Design review of a minibinder against an LprI family protein

A helical surface rich in glutamine, histidine and charged side chains poses a difficult chemical problem: its polar groups are already well served by water, and a binder must compensate for each one it buries. The target here, a lysozyme inhibitor LprI family protein from an unclassified Gilvimarinus, presents such a surface to an 86-residue minibinder.

Target sequence: MKPLLTLCVLLSATAPCLADCYDNAITQTELNRCACSQADDAQQQLHQVLASLHRLYADDEAFLQALTQAQSQWAASLEADLALKYPLAEKQAVYGSAYPLCLNSYRTELINARIAFLQQWLEGVEEGDVCSGSLMPAPAD

Starting binder sequence: SLYKLAKGEFGEALSEEMSSEKISIEELKEFARKFFEKNKLEGFEEFEKAFEKIMKGRKEISPYEAKFLLGLAATIAEEEEEEAAQ

This is the structural model for those sequences.
Amino acid sequence: MKPLLTLCVLLSATAPCLADCYDNAITQTELNRCACSQADDAQQQLHQVLASLHRLYADDEAFLQALTQAQSQWAASLEADLALKYPLAEKQAVYGSAYPLCLNSYRTELINARIAFLQQWLEGVEEGDVCSGSLMPAPAD
Amino acid sequence: SLYKLAKGEFGEALSEEMSSEKISIEELKEFARKFFEKNKLEGFEEFEKAFEKIMKGRKEISPYEAKFLLGLAATIAEEEEEEAAQ
Repeated sequence: MKPLLTLCVLLSATAPCLADCYDNAITQTELNRCACSQADDAQQQLHQVLASLHRLYADDEAFLQALTQAQSQWAASLEADLALKYPLAEKQAVYGSAYPLCLNSYRTELINARIAFLQQWLEGVEEGDVCSGSLMPAPAD
Repeated sequence: SLYKLAKGEFGEALSEEMSSEKISIEELKEFARKFFEKNKLEGFEEFEKAFEKIMKGRKEISPYEAKFLLGLAATIAEEEEEEAAQ
């Protein structure tokens, strides 16, 4: 089996790895692989954000249960949104050889939007916001 | 890395074994235990702790939810092990 840990760590730990992938890709197959790796990295970043929230809110059982439920529903919605954009069964025949590139680029877009939404709970809000809910006050500078 | 196994081989094995609309939490935990044992993987204890925390109060989930939540449990378990190792 190939060392998936090493590949993931390199892609996650080094900021320009995805730029290097696309810069060196010439064939459609290479471009498709770059997009697959990009989507994998986005998914790993999302899980890291969620793990950080589980640590930050470790003593807030109600929040963590709501977070898990929200993310479970979102994961199903992600798959539904992919199927909405690419509903036909014969993917390569219908959408062409770039289908994996297009699918995984769209997946990355949706995951990044979710990461941005969740980062609000890591960043917090200004003190005194009467609409803050479970959002915490931002750390002092 | 537990995350890569959960996403890759574990996730694929789960998809092949779990074709129903709903999966019980206990069946999913037992599947994970057997997967760790079969592949001689370390860290099931940390994985189980994260799994129990994430799945608290749930009795069943869909296959999409199962695959996502297993990846989350693996990520939490790996980060807790890294903190312990300092």

All structures and the effects of all replacements are inferred from computation rather than measured. Each candidate is made from the template, meaning the best design so far, and its replacements carry forward only if it becomes the new template. Replacements always refer to binder residues.

1. With I54T and K56L, predicted binding suffers. The pair makes a position in helix 3 more polar and removes a positive charge from a nearby loop. Neither this candidate nor the starting design can be placed reliably on the target, so contacts cannot explain the difference.

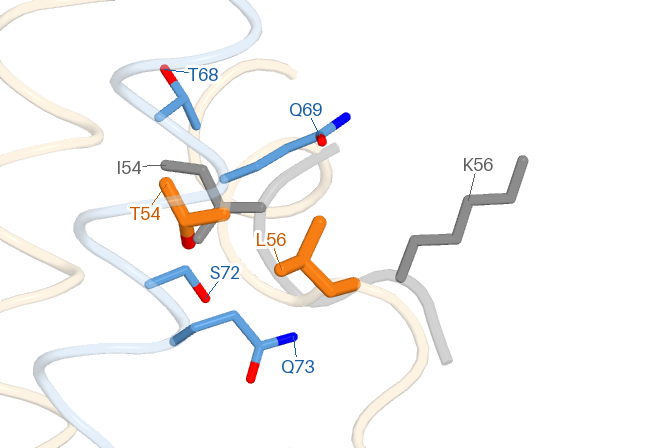
K56L and I54T near target T68, Q69 and S72, with the old binder laid onto the new pose, old side chains gray, new ones orange and target residues blue. These views use one predicted model apiece and draw its polar contacts as dashes; the text counts only contacts that most of the models share.

2. The replacement set I54V, E65G and E79R is predicted to underperform the template. It shortens a side chain in helix 3, while helix 4 loses two acids and gains an arginine. Glycine may weaken that helix, but the binding geometry remains too uncertain to supply an explanation.

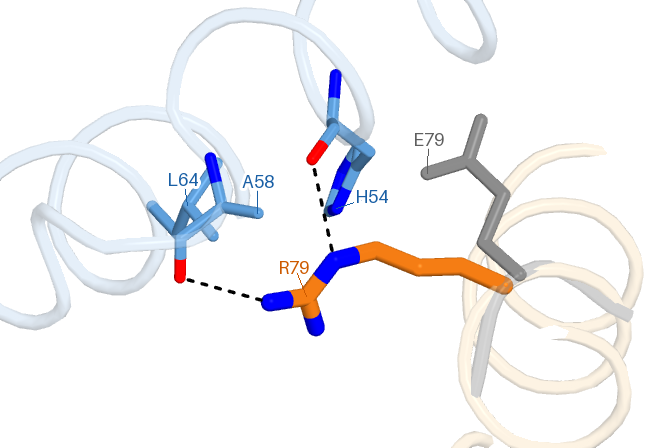
E79R near target H54, A58 and L64, with the old binder laid onto the new pose.

3. For the binder carrying K7M and E81L, modelled association is favored over the template. A credible pose emerges, with M7 in helix 1 lying against target Q43 and H47, while L81 in helix 4 makes no lasting contact. Methionine plausibly covers those side chains without burying a charge, although its effect is not isolated. This becomes the template.

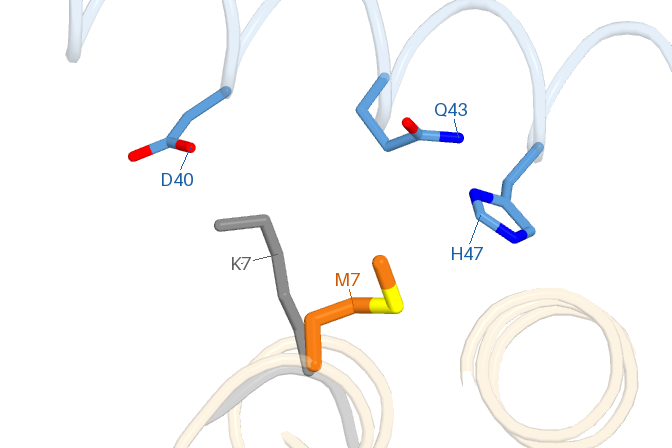
K7M with target D40, Q43 and H47.

4. With K53H and F68L, predicted binding suffers greatly. In the template, K53 in helix 3 only grazes the target, but F68 in helix 4 nestles among target L46, H47, L50, Q71, W74 and A75. The candidate has no dependable pose. Leucine may fill that space poorly, though K53H could also be responsible.

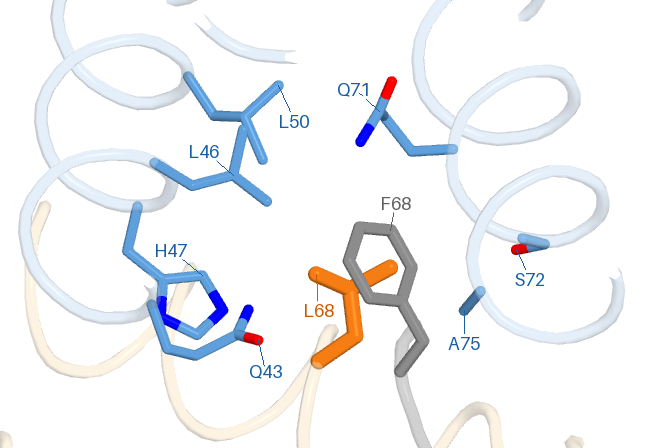
F68L with target L46, H47, L50 and Q71.

5. The set Y64A and L69Q, both in helix 4, is predicted to outperform the template. Alanine gives up the tyrosine's contact with target E79, and position 69 still just brushes target T68 and S72. Binder K56 now meets target E61 and binder L72 meets target A51, while binder M7 leaves target Q43. The gain may come from this redistribution, and both replacements are kept.

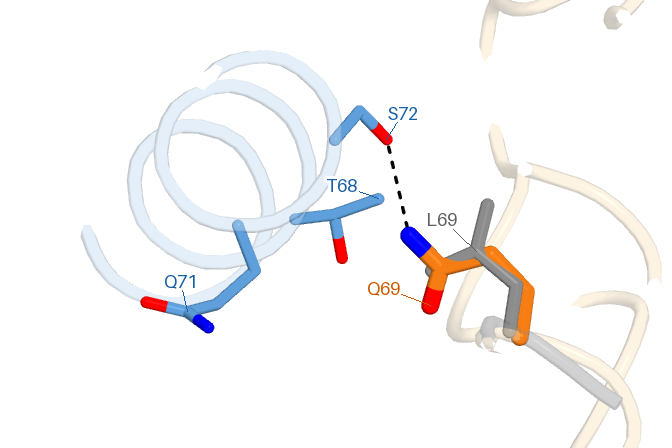
L69Q with target T68, Q71 and S72.

6. For the binder carrying I54T and F68I, modelled association is strongly disfavored. The template has a backbone hydrogen bond from I54 to target T68, and its F68 ring rests among target L46, H47, L50, Q71 and W74. The candidate cannot be placed reliably. Branched isoleucine may fit poorly where the flat ring sits, but I54T also features in an earlier loss.

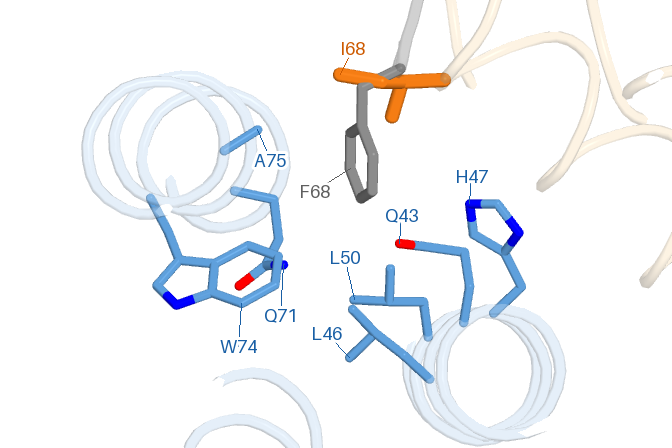
F68I with target L46, H47, L50 and W74.

7. With F31V, K67H and F68D, predicted binding suffers. The pose shifts as D68 trades aromatic packing for hydrogen bonds to target Q43 and H47, keeping the backbone bond to H47. Binder positions 31 (helix 2) and 67 (helix 4) have no persistent target contact before or after, but could affect the fold, so the loss cannot be assigned to aspartate.

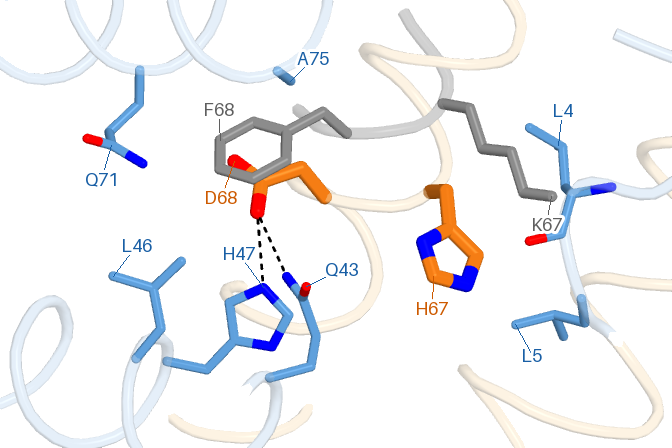
F68D and K67H with target Q43, L46 and H47.

8. The set Y3K, R58Q and G71R is predicted to underperform the template. Y3 in helix 1 packs against and hydrogen-bonds to target Q44 and H47, and lysine does neither. Loop position 58 stays marginal. R71 in helix 4 reaches target Q43 and H47, the pose moves, and binder M7 loses H47. Disrupted packing around that histidine is a likely cost.

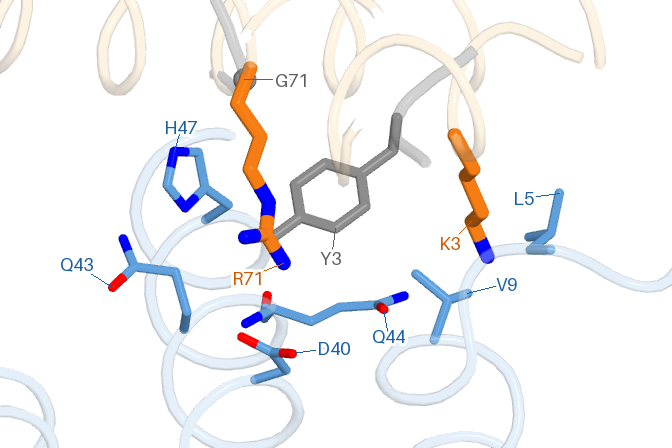
Y3K and G71R near target Q43, Q44 and H47, with the old binder laid onto the new pose.

9. For the binder carrying K4Q, Q69R and G71L, modelled association is strongly disfavored. The original residues only skim the target: K4 at Q44, Q69 at T68 and S72, and G71 at H47. Larger side chains at 69 and 71 may crowd the interface, but no trustworthy pose remains to confirm this.

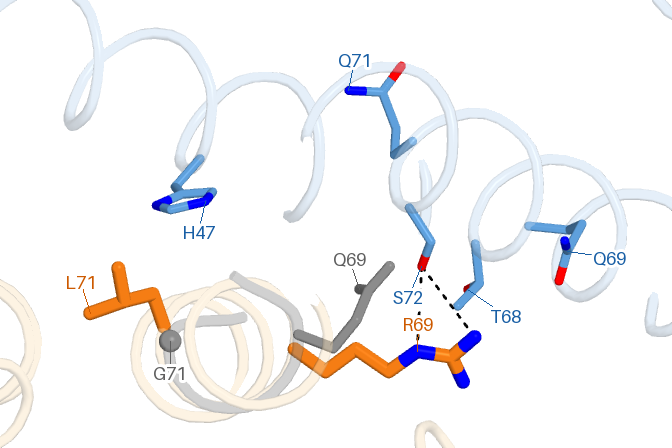
Q69R and G71L with target H47, T68 and S72.

10. With K56R and F68Y, predicted binding suffers. R56 preserves the salt bridge to target E61 and leans on target Q65. In a shifted pose, Y68 contacts target Q43, W74 and A75 but gives up L46, L50 and Q71, while binder M7 regains target Q43. The added hydroxyl may displace the ring, though the two replacements are not separated.

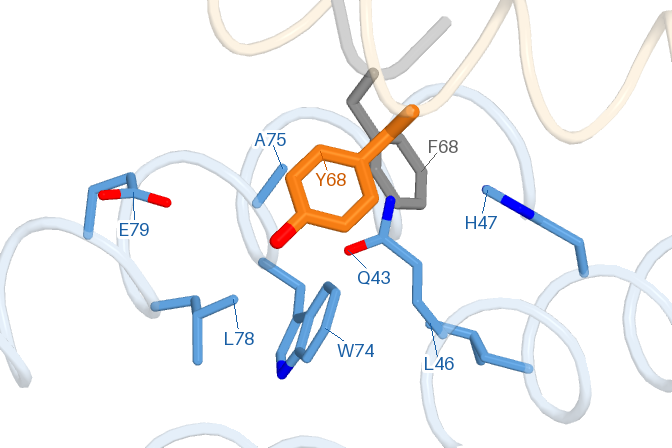
F68Y with target Q43, H47, W74 and A75.

11. The set G8K, R58Y and F68D is predicted to outperform the template. The pose shifts, and D68 again exchanges ring packing for hydrogen bonds to target Q43 and H47. Y58 settles against target T68, whereas arginine only grazes the surface. K8 in helix 1 makes no stable contact, and binder L72 loses target A51. The contrast with candidate 7 suggests that the replacements accompanying aspartate matter. All three carry forward.

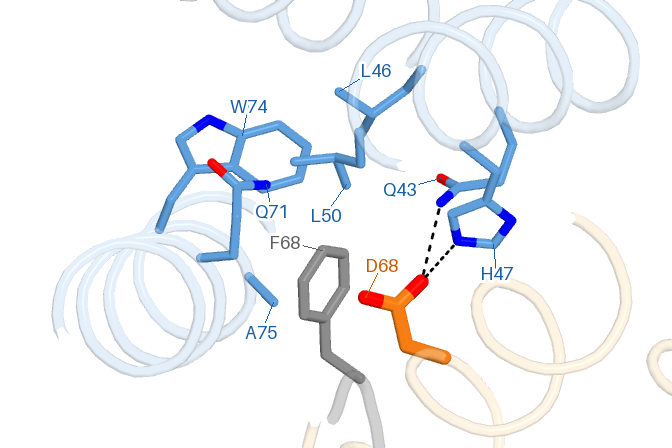
F68D with target Q43, H47, L50 and W74.

12. For the binder carrying L41W, Q69N and I76H, modelled association is strongly disfavored, and the pose becomes uncertain. In the template, loop residue L41 is off the interface and Q69 is peripheral, while I76 in helix 4 covers target A51 and H54. Polar histidine may suit that patch poorly, although the other replacements could contribute.

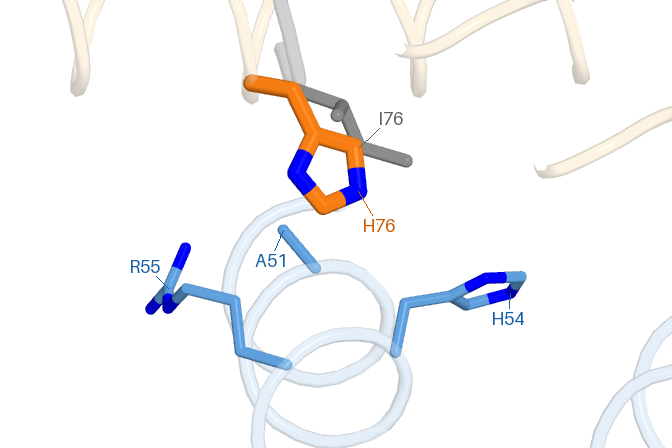
I76H with target A51, H54 and R55.

13. With Y3L and L5F in helix 1, predicted binding suffers. Leucine loses the tyrosine's packing against target Q44 and H47 and its hydrogen bond to H47. The pose shifts, and F5 finds a new contact with target V9. Together with candidate 8, this suggests that neither a charged nor an aliphatic side chain stands in for tyrosine.

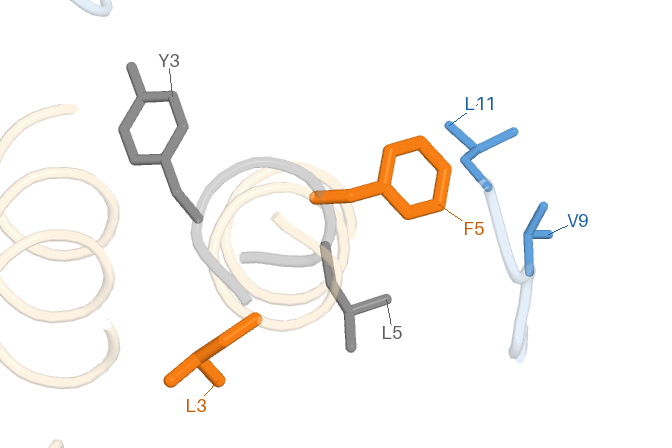
Y3L and L5F with target V9 and L11, the old binder laid onto the new pose.

14. The set I54E, K56H and E79G is predicted to fall far below the template. Two salt bridges disappear, from binder K56 to target E61 and from binder E79 to target R55, as does the backbone hydrogen bond from position 54 to target T68. Binder L72 also leaves target H47. New packing of binder E65 against target S72 apparently cannot compensate.

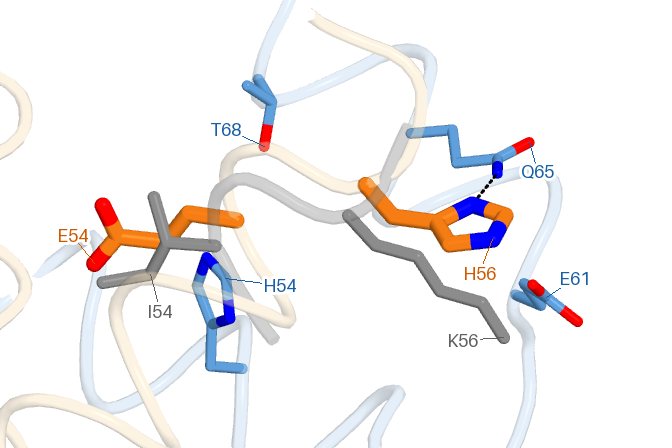
K56H and I54E with target H54, E61, Q65 and T68.

15. For the binder carrying S1E and G71K, modelled association is strongly disfavored. The first residue loses only a glancing contact with target C8. K71 presses against target H47, which loses its backbone hydrogen bond with binder D68 and its packing with binder T75. Glycine probably leaves room for those neighbors, consistent with the losses involving arginine and leucine here.

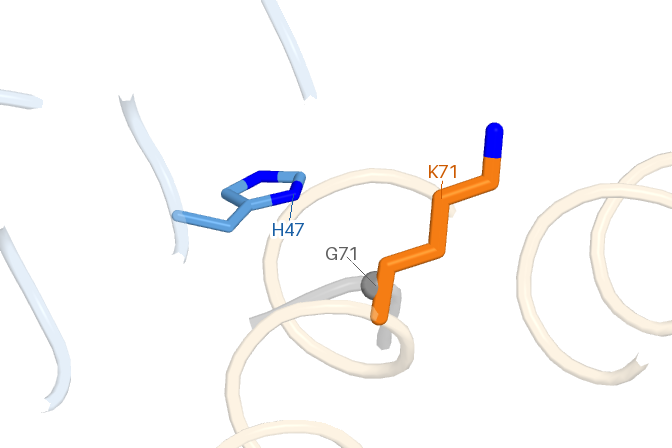
G71K with target H47.

16. With K59E, A74L and T75V, predicted binding improves greatly. V75 in helix 4 covers target H47 and Q48 as threonine does, but with a methyl in place of a hydroxyl that may be costly to bury. Positions 59 (loop) and 74 (helix 4) stay off the interface. Binder K4 gains a salt bridge to target D41, and binder L72 regains target A51. No single replacement can be credited, and all three enter the template.

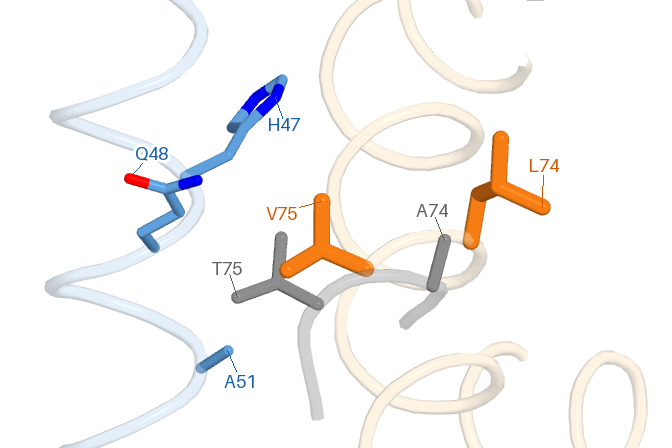
T75V and A74L with target H47, Q48 and A51.

17. The set V75L, E78I and E82M, all in helix 4, is predicted to underperform the template. L75 retains target H47 and Q48, position 78 remains out of contact, and position 82 loses a faint touch on target T6. These contacts explain little, though leucine's bulk or the loss of two acids may matter.

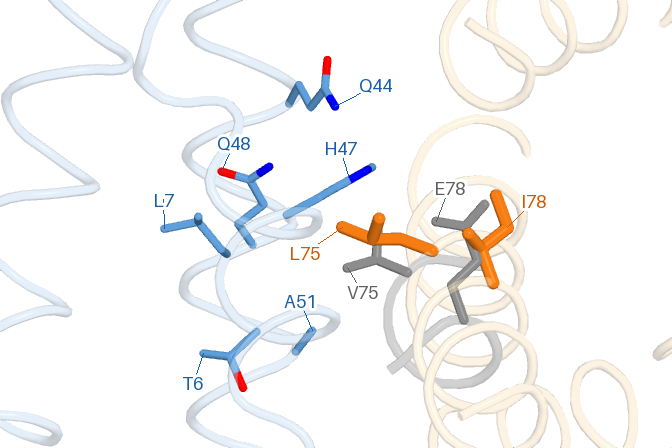
V75L and E78I with target T6, H47 and Q48.

18. For the binder carrying E65L, V75L and E83Q, modelled association is strongly disfavored. L65 rests against target S72 but cannot make glutamate's hydrogen bond. Position 75 keeps its partners, position 83 still skims target R55, and binder I54 gains packing with target H54. Since V75L also appears in the milder loss of candidate 17, the missing hydrogen bond may account for the larger drop.

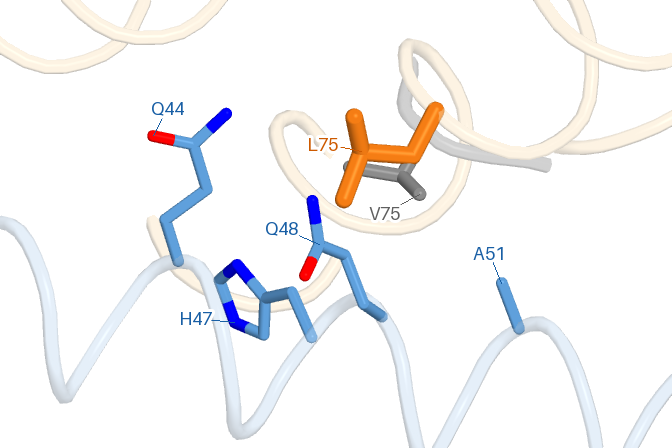
V75L with target Q44, H47, Q48 and A51.

19. With I76V, E83W and A85Y in helix 4, predicted binding suffers. The shorter V76 keeps target A51 but no longer reaches target H54. W83 turns a slight contact with target R55 into packing, and position 85 stays unengaged. The new contact may not repay the lost reach at 76.

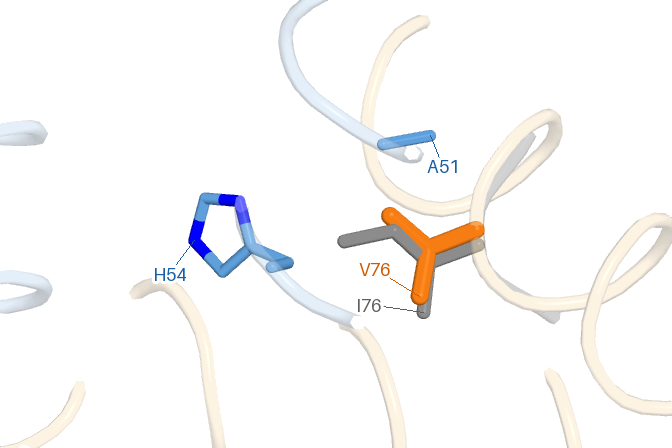
I76V with target A51 and H54.

The best design is candidate 16, which is predicted to bind far better than the start and has a confidently modelled interface. It carries K7M, G8K, R58Y, K59E, Y64A, F68D, L69Q, A74L, T75V and E81L.

Final binder sequence: SLYKLAMKEFGEALSEEMSSEKISIEELKEFARKFFEKNKLEGFEEFEKAFEKIMKGYEEISPAEAKDQLGLALVIAEEELEEAAQ

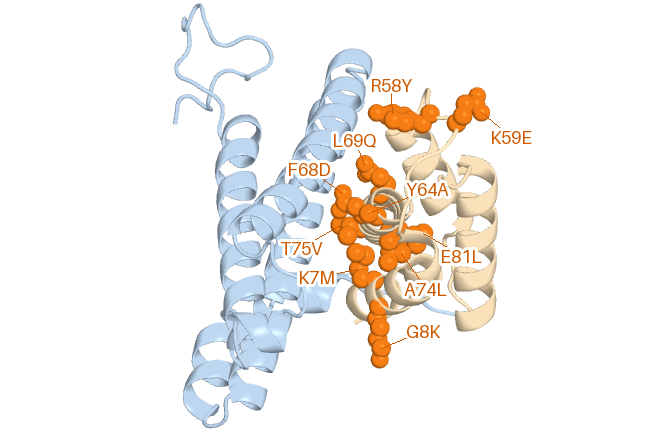
The whole final complex, with the target pale blue, the binder pale orange and side chains that differ from the start as orange spheres.

The predictions favor a binder that surrounds target H47, although every candidate combines replacements and individual preferences remain inferences. Helix 1 supplies a hydrogen-bonding aromatic ring at Y3 and a flexible nonpolar chain at M7. Helix 4 supplies D68, which hydrogen-bonds to target Q43 and H47, and the aliphatic L72, V75 and I76, which cover the target helix from H47 to H54. Phenylalanine at 68 supports an alternative packing arrangement.

Around this center, the favored design pairs charges: binder K4, K56 and E79 with target D41, E61 and R55, respectively. Hydrogen bonds join binder K53 to the backbone of target A58, the binder backbone at I54 to target T68, binder Y58 to target Q69, and binder E65 to target S72.

The predictions argue against a large side chain in place of binder G71, removal of Y3, and loss of the salt bridges or the hydrogen bond at 65. They also discourage leucine, isoleucine or tyrosine at 68, leucine at 75, and a shorter or polar residue at 76.